Side chains at the interface of a minibinder and a META domain-containing protein

The starting design is a 90-residue minibinder that lays two helices across a long loop and a neighbouring helix of its target, a META domain-containing protein from Capnocytophaga.

Target sequence: MNKIKLTLFVLSAIFMQSCANQSTAKKEEATPQAETTTNKLPNPQLEGQWTILHIKGVKLVKNTHSIYMKVDLQKKTISGSDSCNNYTGMITTVTDSELVFSPVASTLRLCPEVEYDGAFHTALQETVSYKIEQDNLHLFNKEGEEVLTFLKKNEK

Starting binder sequence: SLREQIEEVERELERKQRKLFKLFEKAQRATQFVQAIVRMNGPGAEESRRLRRELPPFLGRISREIMKTIREMIRLERELDRLYEELARQ

Backbone model:
């Protein structure tokens, strides 16, 4: 009896440590207290079309096959081009600072010379937060690293 | 010059090596994407059925581009051998 209780306590401690090690950005979405610390609405400037500038710090200087993302806050969707394929997805979380996307549906075309389409989609899936500075949109992963940088397409 | 020709062939060969690596990455990413959609929506869902139909011909297109790239690299390696042989005769 005492050995069984001691084993349960040790297993509980290991389980708690494992839960702490397994914490993910998705737990933030499933944890209402993180969302309820403030009643924050999305930044209205997030609405619209955004042209890529950087993917994980790599500046994209070519503009013949530009990557872009169109954000629709009313429908809570994203869509655009990865320079080869068209994609669409849902916004599962958006606040004044949080931004999380569903898995993205995409066409399956092969563009053998397109280099950054894979990195772009990886960065989208890693995104958990955003910041808008002037006409720049910065997206960040759960480690706080900037994974995407966009420039706002001229709205006017 | 002969050395300039060698350098240009070496640069082109490096570009083909990078392209080959990216083709393998595209195949891996597409396979993982289709598998993730099938897991999420189930194998009977319309999108799952469509993607499973589209993936084999997509991988076939990648395979053909890989083979084309390998043939081009073999040609460049032979050209490089010829250029080094000519350089050694000088």
């Amino acid at each position: 009896m005492n050995k069984i209780k001691l084993t349960l306590f040790v297993l509980s401690a290991i389980f708690m440590q494992s839960c702490a090690n397994q914490s993910t950005a998705k737990k933030e979405e499933a944890t209402p207290q993180a969302e309820t610390t403030t009643n924050k609405l999305p930044n209205p400037q997030l609405e619209g079309q955004w042209t890529i500038l950087h993917i994980k710090g790599v500046k994209l200087v070519k503009n013949t096959h530009s990557i872009y993302m169109k954000v629709d806050l009313q429908k809570k969707t994203i869509s655009g081009s990865d320079s080869c394929n068209n994609y669409t997805g849902m916004i599962t979380t958006v606040t004044d600072s949080e931004l999380v996307f569903s898995p993205v549906a995409s066409t399956l075309r092969l563009c053998p010379e397109v280099e950054y389409d894979g990195a772009f989609h990886t960065a989208l899936q890693e995104t958990v937060s955003y910041k808008i500075e002037q006409d720049n949109l910065h997206l960040f992963n759960k480690e706080g690293e900037e994974v995407l940088t966009f420039l706002k397409k001229n709205e006017k | 010059s002969l050395r300039e020709q060698i350098e240009e062939v070496e640069r082109e060969l490096e570009r083909k090596q990078r392209k080959l690596f990216k083709l393998f990455e595209k195949a891996q990413r597409a396979t993982q994407f289709v598998q993730a959609i099938v897991r999420m929506n189930g194998p009977g869902a319309e999108e799952s059925r469509r993607l499973r139909r589209e993936l084999p011909p997509f991988l076939g297109r990648i395979s053909r581009e890989i083979m084309k790239t390998i043939r081009e690299m073999i040609r460049l390696e032979r050209e490089l051998d010829r250029l080094y042989e000519e350089l050694a005769r000088q």

All structures and binding effects here are computed predictions, not measurements.

The binder's Phe33, Met40, Leu51, Phe58 and Ile62 cover the largely nonpolar target loop from Pro103 to Leu110. Further along, binder Lys19 and Lys26 form salt bridges with target Glu113 and Asp117, respectively. Each variant mutates the best binder so far, called the reference, and is compared with it.

In p.Leu23Asn/p.Glu65Gln, amides replace a leucine that grazes target Leu110 and a glutamate resting on target Pro112, near Glu113. For binding to the target, the pair is predicted to be detrimental. No reliable pose emerges. Any relief of charge repulsion seems insufficient, though either mutation could be responsible.

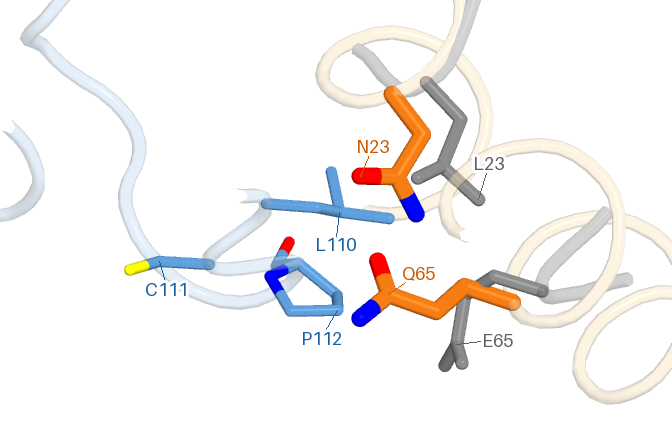
The p.Leu23Asn/p.Glu65Gln variant is overlaid on the reference pose, with old side chains gray, new ones orange, and target Leu110, Cys111 and Pro112 blue. These views use one predicted model apiece and draw its polar contacts as dashes; the text counts only contacts that most of the models share.

The variant p.Lys26Arg/p.Ile62Arg alters the lysine that bonds to target Asp117 and the Val114 backbone, and the isoleucine lying against target Leu110. The predicted consequence is that binding worsens. The binder's placement is uncertain, but putting a long, charged side chain against leucine is a plausible cost.

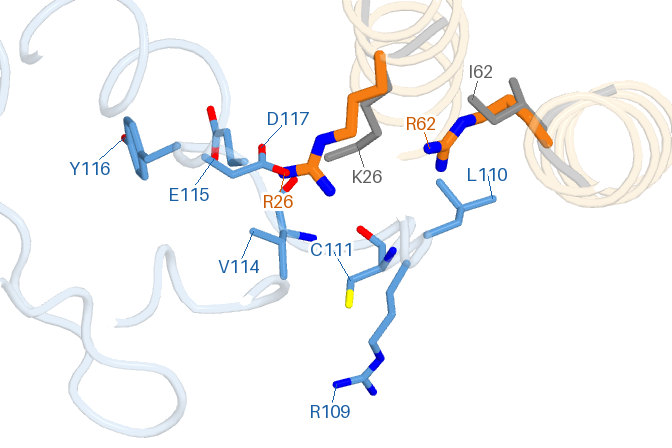
Here p.Lys26Arg/p.Ile62Arg is laid onto the reference pose beside target Leu110, Val114 and Asp117.

With p.Arg29Leu/p.Phe33Ile, aliphatic residues replace an arginine on target Gly118 and a ring covering target Val104, Ala105 and Leu108. As long as both are included, the binder is expected to underperform the reference. Without a dependable structure, contacts cannot explain why.

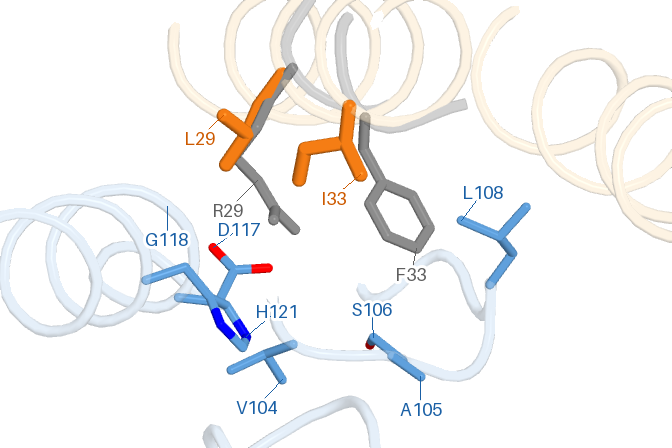
An overlay on the reference pose shows p.Arg29Leu/p.Phe33Ile near target Val104, Ala105, Leu108 and Gly118.

The pair p.Arg29Asn/p.Glu65Met changes the residues touching target Gly118 and Pro112. It likely makes a looser binder than the reference. No trustworthy arrangement results, and the two effects cannot be separated.

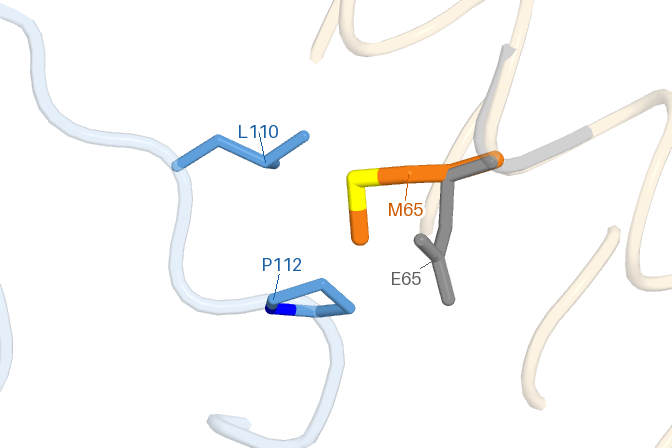
The p.Glu65Met mutation is superposed on the reference pose by target Leu110 and Pro112.

In p.Lys26Tyr/p.Glu47Asp, the lysine engaging target Val114 and Asp117 becomes aromatic, and a glutamate brushing target Ala105 is shortened. Modelling estimates that binding is about unchanged, so the reference stays. Binder Tyr26 lies against target Leu110 and Cys111 and hydrogen-bonds to Asp117 and the Cys111 backbone, while binder Asp47 makes no lasting contact. The binder shifts, bringing its Lys22 to target Pro112, Val114 and Asp117, while its Lys19 loses the Glu113 salt bridge and its Glu65 leaves Pro112 and Glu113. The gains and losses may cancel.

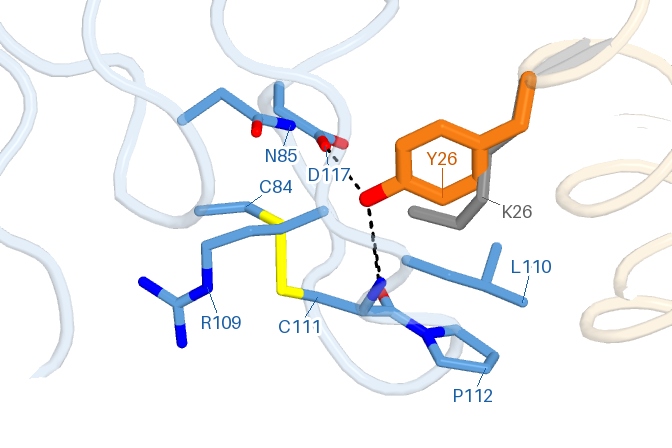
For p.Lys26Tyr, the old binder is laid onto the new pose near target Leu110, Cys111 and Asp117.

The variant p.Phe33Ile/p.Glu65Lys removes the ring over target Val104, Ala105 and Leu108 and reverses the charge beside target Pro112 and Glu113. For predicted binding, this is detrimental. The pose is unresolved. Both variants containing Ile33 lose ground, which casts suspicion on it without isolating it.

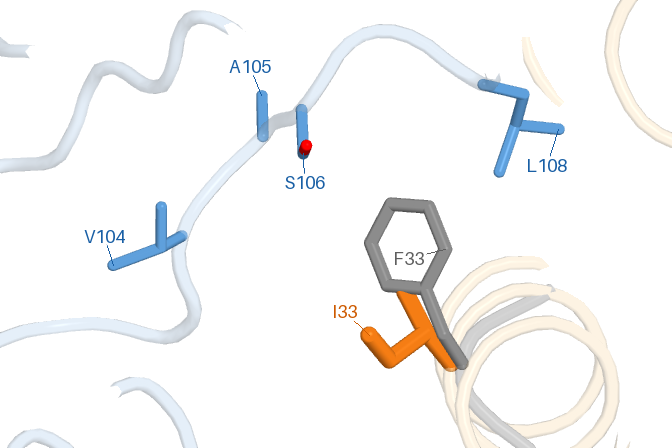
The p.Phe33Ile mutation is placed on the reference pose beside target Val104, Ala105 and Leu108.

In p.Phe33Gln/p.Ile70Ala, that same ring becomes an amide, and an isoleucine with no steady target contact is trimmed. The computed result is that binding worsens, with no convincing pose. Altered loop contacts or poorer packing within the binder could each contribute.

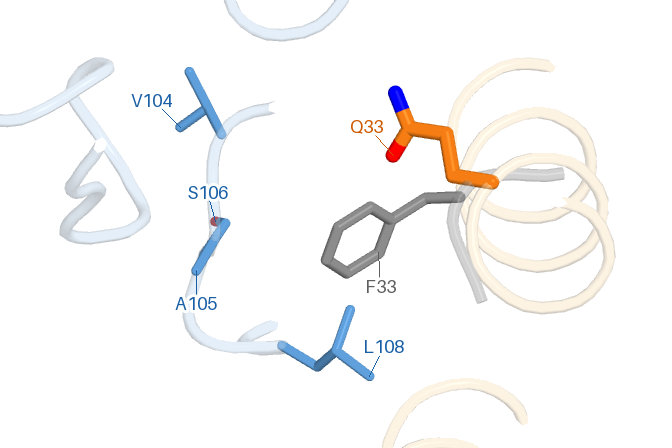
Target Val104, Ala105, Ser106 and Leu108 accompany p.Phe33Gln, overlaid on the reference pose.

The pair p.Ala30Asp/p.Met40Leu changes an alanine just reaching target Leu108 and a methionine on target Pro103. With both included, the binder is predicted to fall short of the reference. Its position is unclear, although a carboxylate beside leucine may shed water without gaining a polar partner.

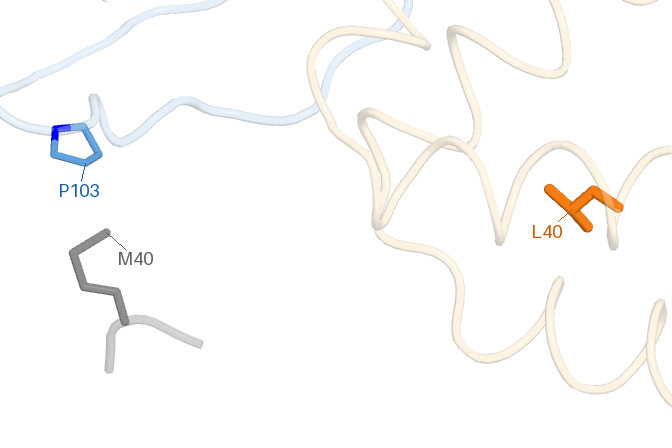
On the reference pose, p.Met40Leu is superposed next to target Pro103.

The single mutation p.Phe58Ser removes a ring spanning target Leu108, Arg109 and Leu110. It likely loosens binding relative to the reference. No secure pose remains, presumably because small, polar serine cannot cover that nonpolar surface.

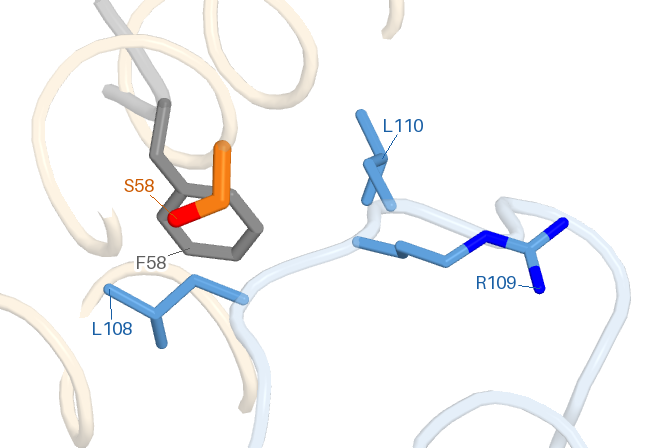
The p.Phe58Ser variant is laid onto the reference pose at target Leu108, Arg109 and Leu110.

In p.Arg29Val, still on the starting design, a short, branched residue replaces the arginine against target Gly118. Modelling estimates that this greatly boosts binding, and the variant becomes the reference. Binder Val29 keeps the Gly118 contact, while binder Lys22 and Glu25 now meet target Glu115 and Gly118, respectively. Glycine leaves the target helix's backbone exposed, so compact valine probably lets the helices fit together more closely.

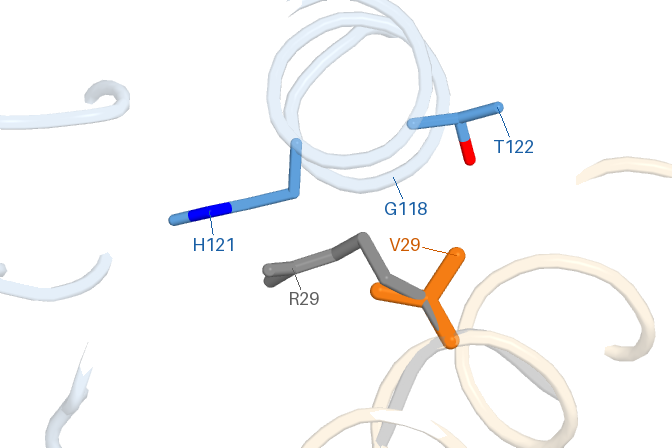
For p.Arg29Val, the old binder is overlaid on the new pose by target Gly118, His121 and Thr122.

The variant p.Gln17Phe/p.Ala36Ile enlarges a glutamine skimming target Lys5 and an alanine seated on target Pro103. For binding, the pair is predicted to be strongly detrimental. Binder Phe17 finds no stable partner. Binder Ile36 still meets Pro103, but the pose shifts and the neighbouring Ile37 loses that proline, suggesting crowding.

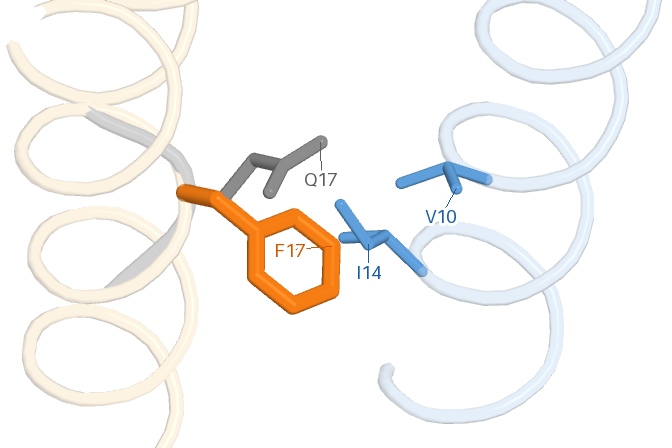
Target Val10 and Ile14 appear with p.Gln17Phe, the old binder laid onto the new pose.

In p.Leu23Phe/p.Glu77Gln, the old leucine lightly touches target Leu110 and the glutamate has no persistent target partner. The predicted consequence is worse binding. Binder Phe23, Gln77 and Val29 reach target Pro112, Lys3 and His121, respectively, and binder Glu65 escapes the like charge of Glu113. However, binder Ile37 again loses Pro103, which may outweigh those gains.

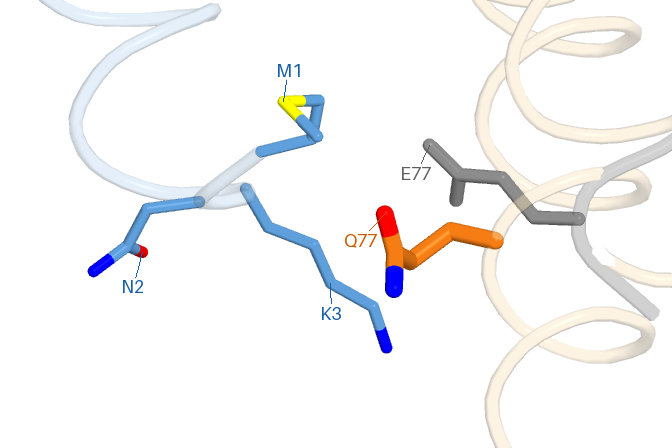
The p.Glu77Gln mutation is shown with target Met1, Asn2 and Lys3.

The mutation p.Glu25Asp shortens a side chain lying across target Gly118 and Ala119. As long as it is included, the binder is expected to fall far below the reference. No reliable pose is found. Since the charge is unchanged, lost reach or aspartate's poorer fit in a helix may be the cause.

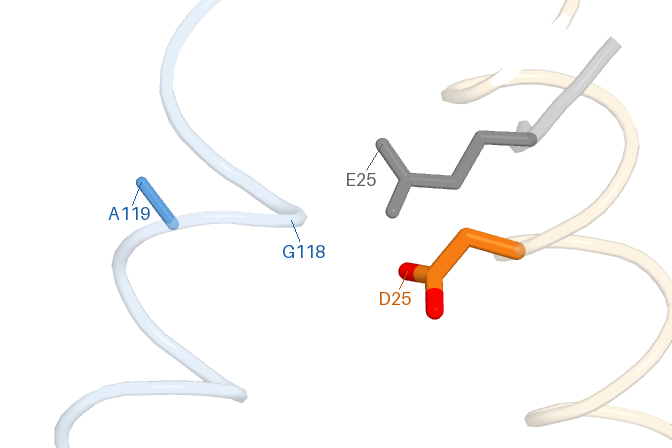
The p.Glu25Asp mutation appears beside target Gly118 and Ala119.

The pair p.Lys26Trp/p.Phe33Gln replaces a lysine now engaging target Leu110, Asp117 and the Cys111 and Val114 backbone, and a ring on target Ala105, Ser106 and Leu108. It likely makes a tighter binder, and becomes the reference, retaining Val29. Binder Trp26 rests on target Gly118 and His121, while Gln33 touches target Val104 and hydrogen-bonds to His121. As the pose shifts, binder Arg18 reaches target Glu115 and binder Lys22 takes over the backbone bonds. Binder Val29 and Met40 lose target Gly118 and Pro103, and Glu65 moves away from target Glu113. Gln33 earlier belonged to a losing pair, so its value may depend on its surroundings, and neither mutation can take sole credit.

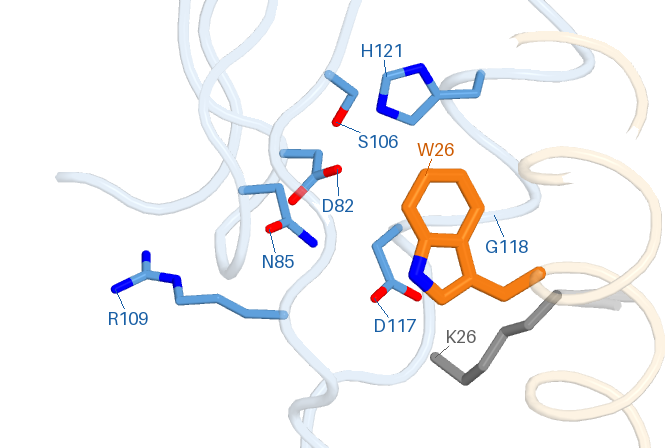
The p.Lys26Trp mutation is shown among target Asp117, Gly118 and His121.

In p.Trp26Lys/p.Ile62Val, lysine returns in place of the tryptophan on target Gly118 and His121, and the isoleucine on target Leu110 shrinks. Modelling estimates that this boosts binding, and both mutations are carried forward. Binder Lys26 regains Asp117 and reclaims the backbone bonds from Lys22, while Val62 still meets Leu110. In the shifted pose, binder Val29 and Met40 recover their contacts, Phe24 reaches target Gln17, and Arg18 stops packing against target Glu115. The benefit may come from this overall reseating.

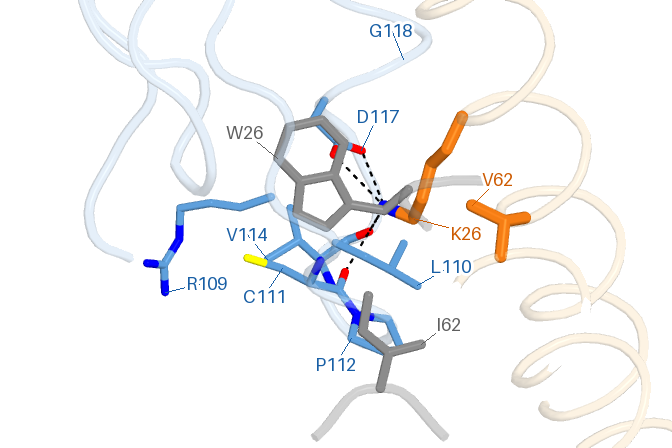
The p.Trp26Lys/p.Ile62Val pair appears with target Leu110, Cys111, Val114 and Asp117.

The variant p.Ser63Ala/p.Tyr84Glu changes residues that only brush target Gln17 and Lys3. For predicted binding, it is roughly neutral, and the reference stays. Neither new residue holds a target contact, suggesting that both positions are peripheral.

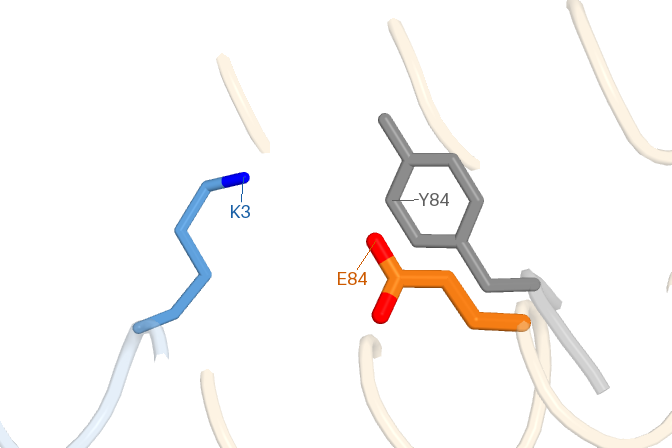
The p.Tyr84Glu mutation is shown with target Lys3.

The best design overall carries p.Arg29Val/p.Phe33Gln/p.Ile62Val and is predicted to bind far better than the start, with a confidently modelled interface.

Final binder sequence: SLREQIEEVERELERKQRKLFKLFEKAQVATQQVQAIVRMNGPGAEESRRLRRELPPFLGRVSREIMKTIREMIRLERELDRLYEELARQ

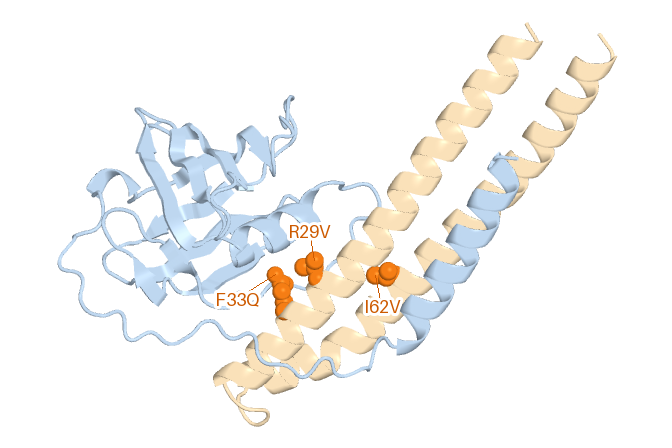
The whole final complex shows the target in pale blue and the binder in pale orange, with side chains that differ from the start as orange spheres.

The predictions favor nonpolar cover for the target loop: binder Phe58 over Leu108 to Leu110, an aliphatic residue at binder position 62 on Leu110, and binder Ala36, Ile37 and Met40 around Pro103. Against target Gly118, single mutations support compact valine over arginine at binder position 29, and glutamate over aspartate at 25.

Polar contacts complete the favored interface. Binder Lys26 bonds to target Asp117 and the loop backbone, Gln33 to target Ser106 and His121, and Arg18 and Lys19 to target Glu115 and Glu113. Binder Leu20, Phe24, Met73, Glu77 and Asp81 also meet the target's N-terminal helix, though no variant isolates their contribution.

The predictions argue against shrinking binder Phe58 to serine. Less firmly, because the evidence comes from paired mutations, they disfavor charges facing target Leu108 or Leu110, isoleucine at binder position 33, and added bulk that draws binder Ile37 away from target Pro103.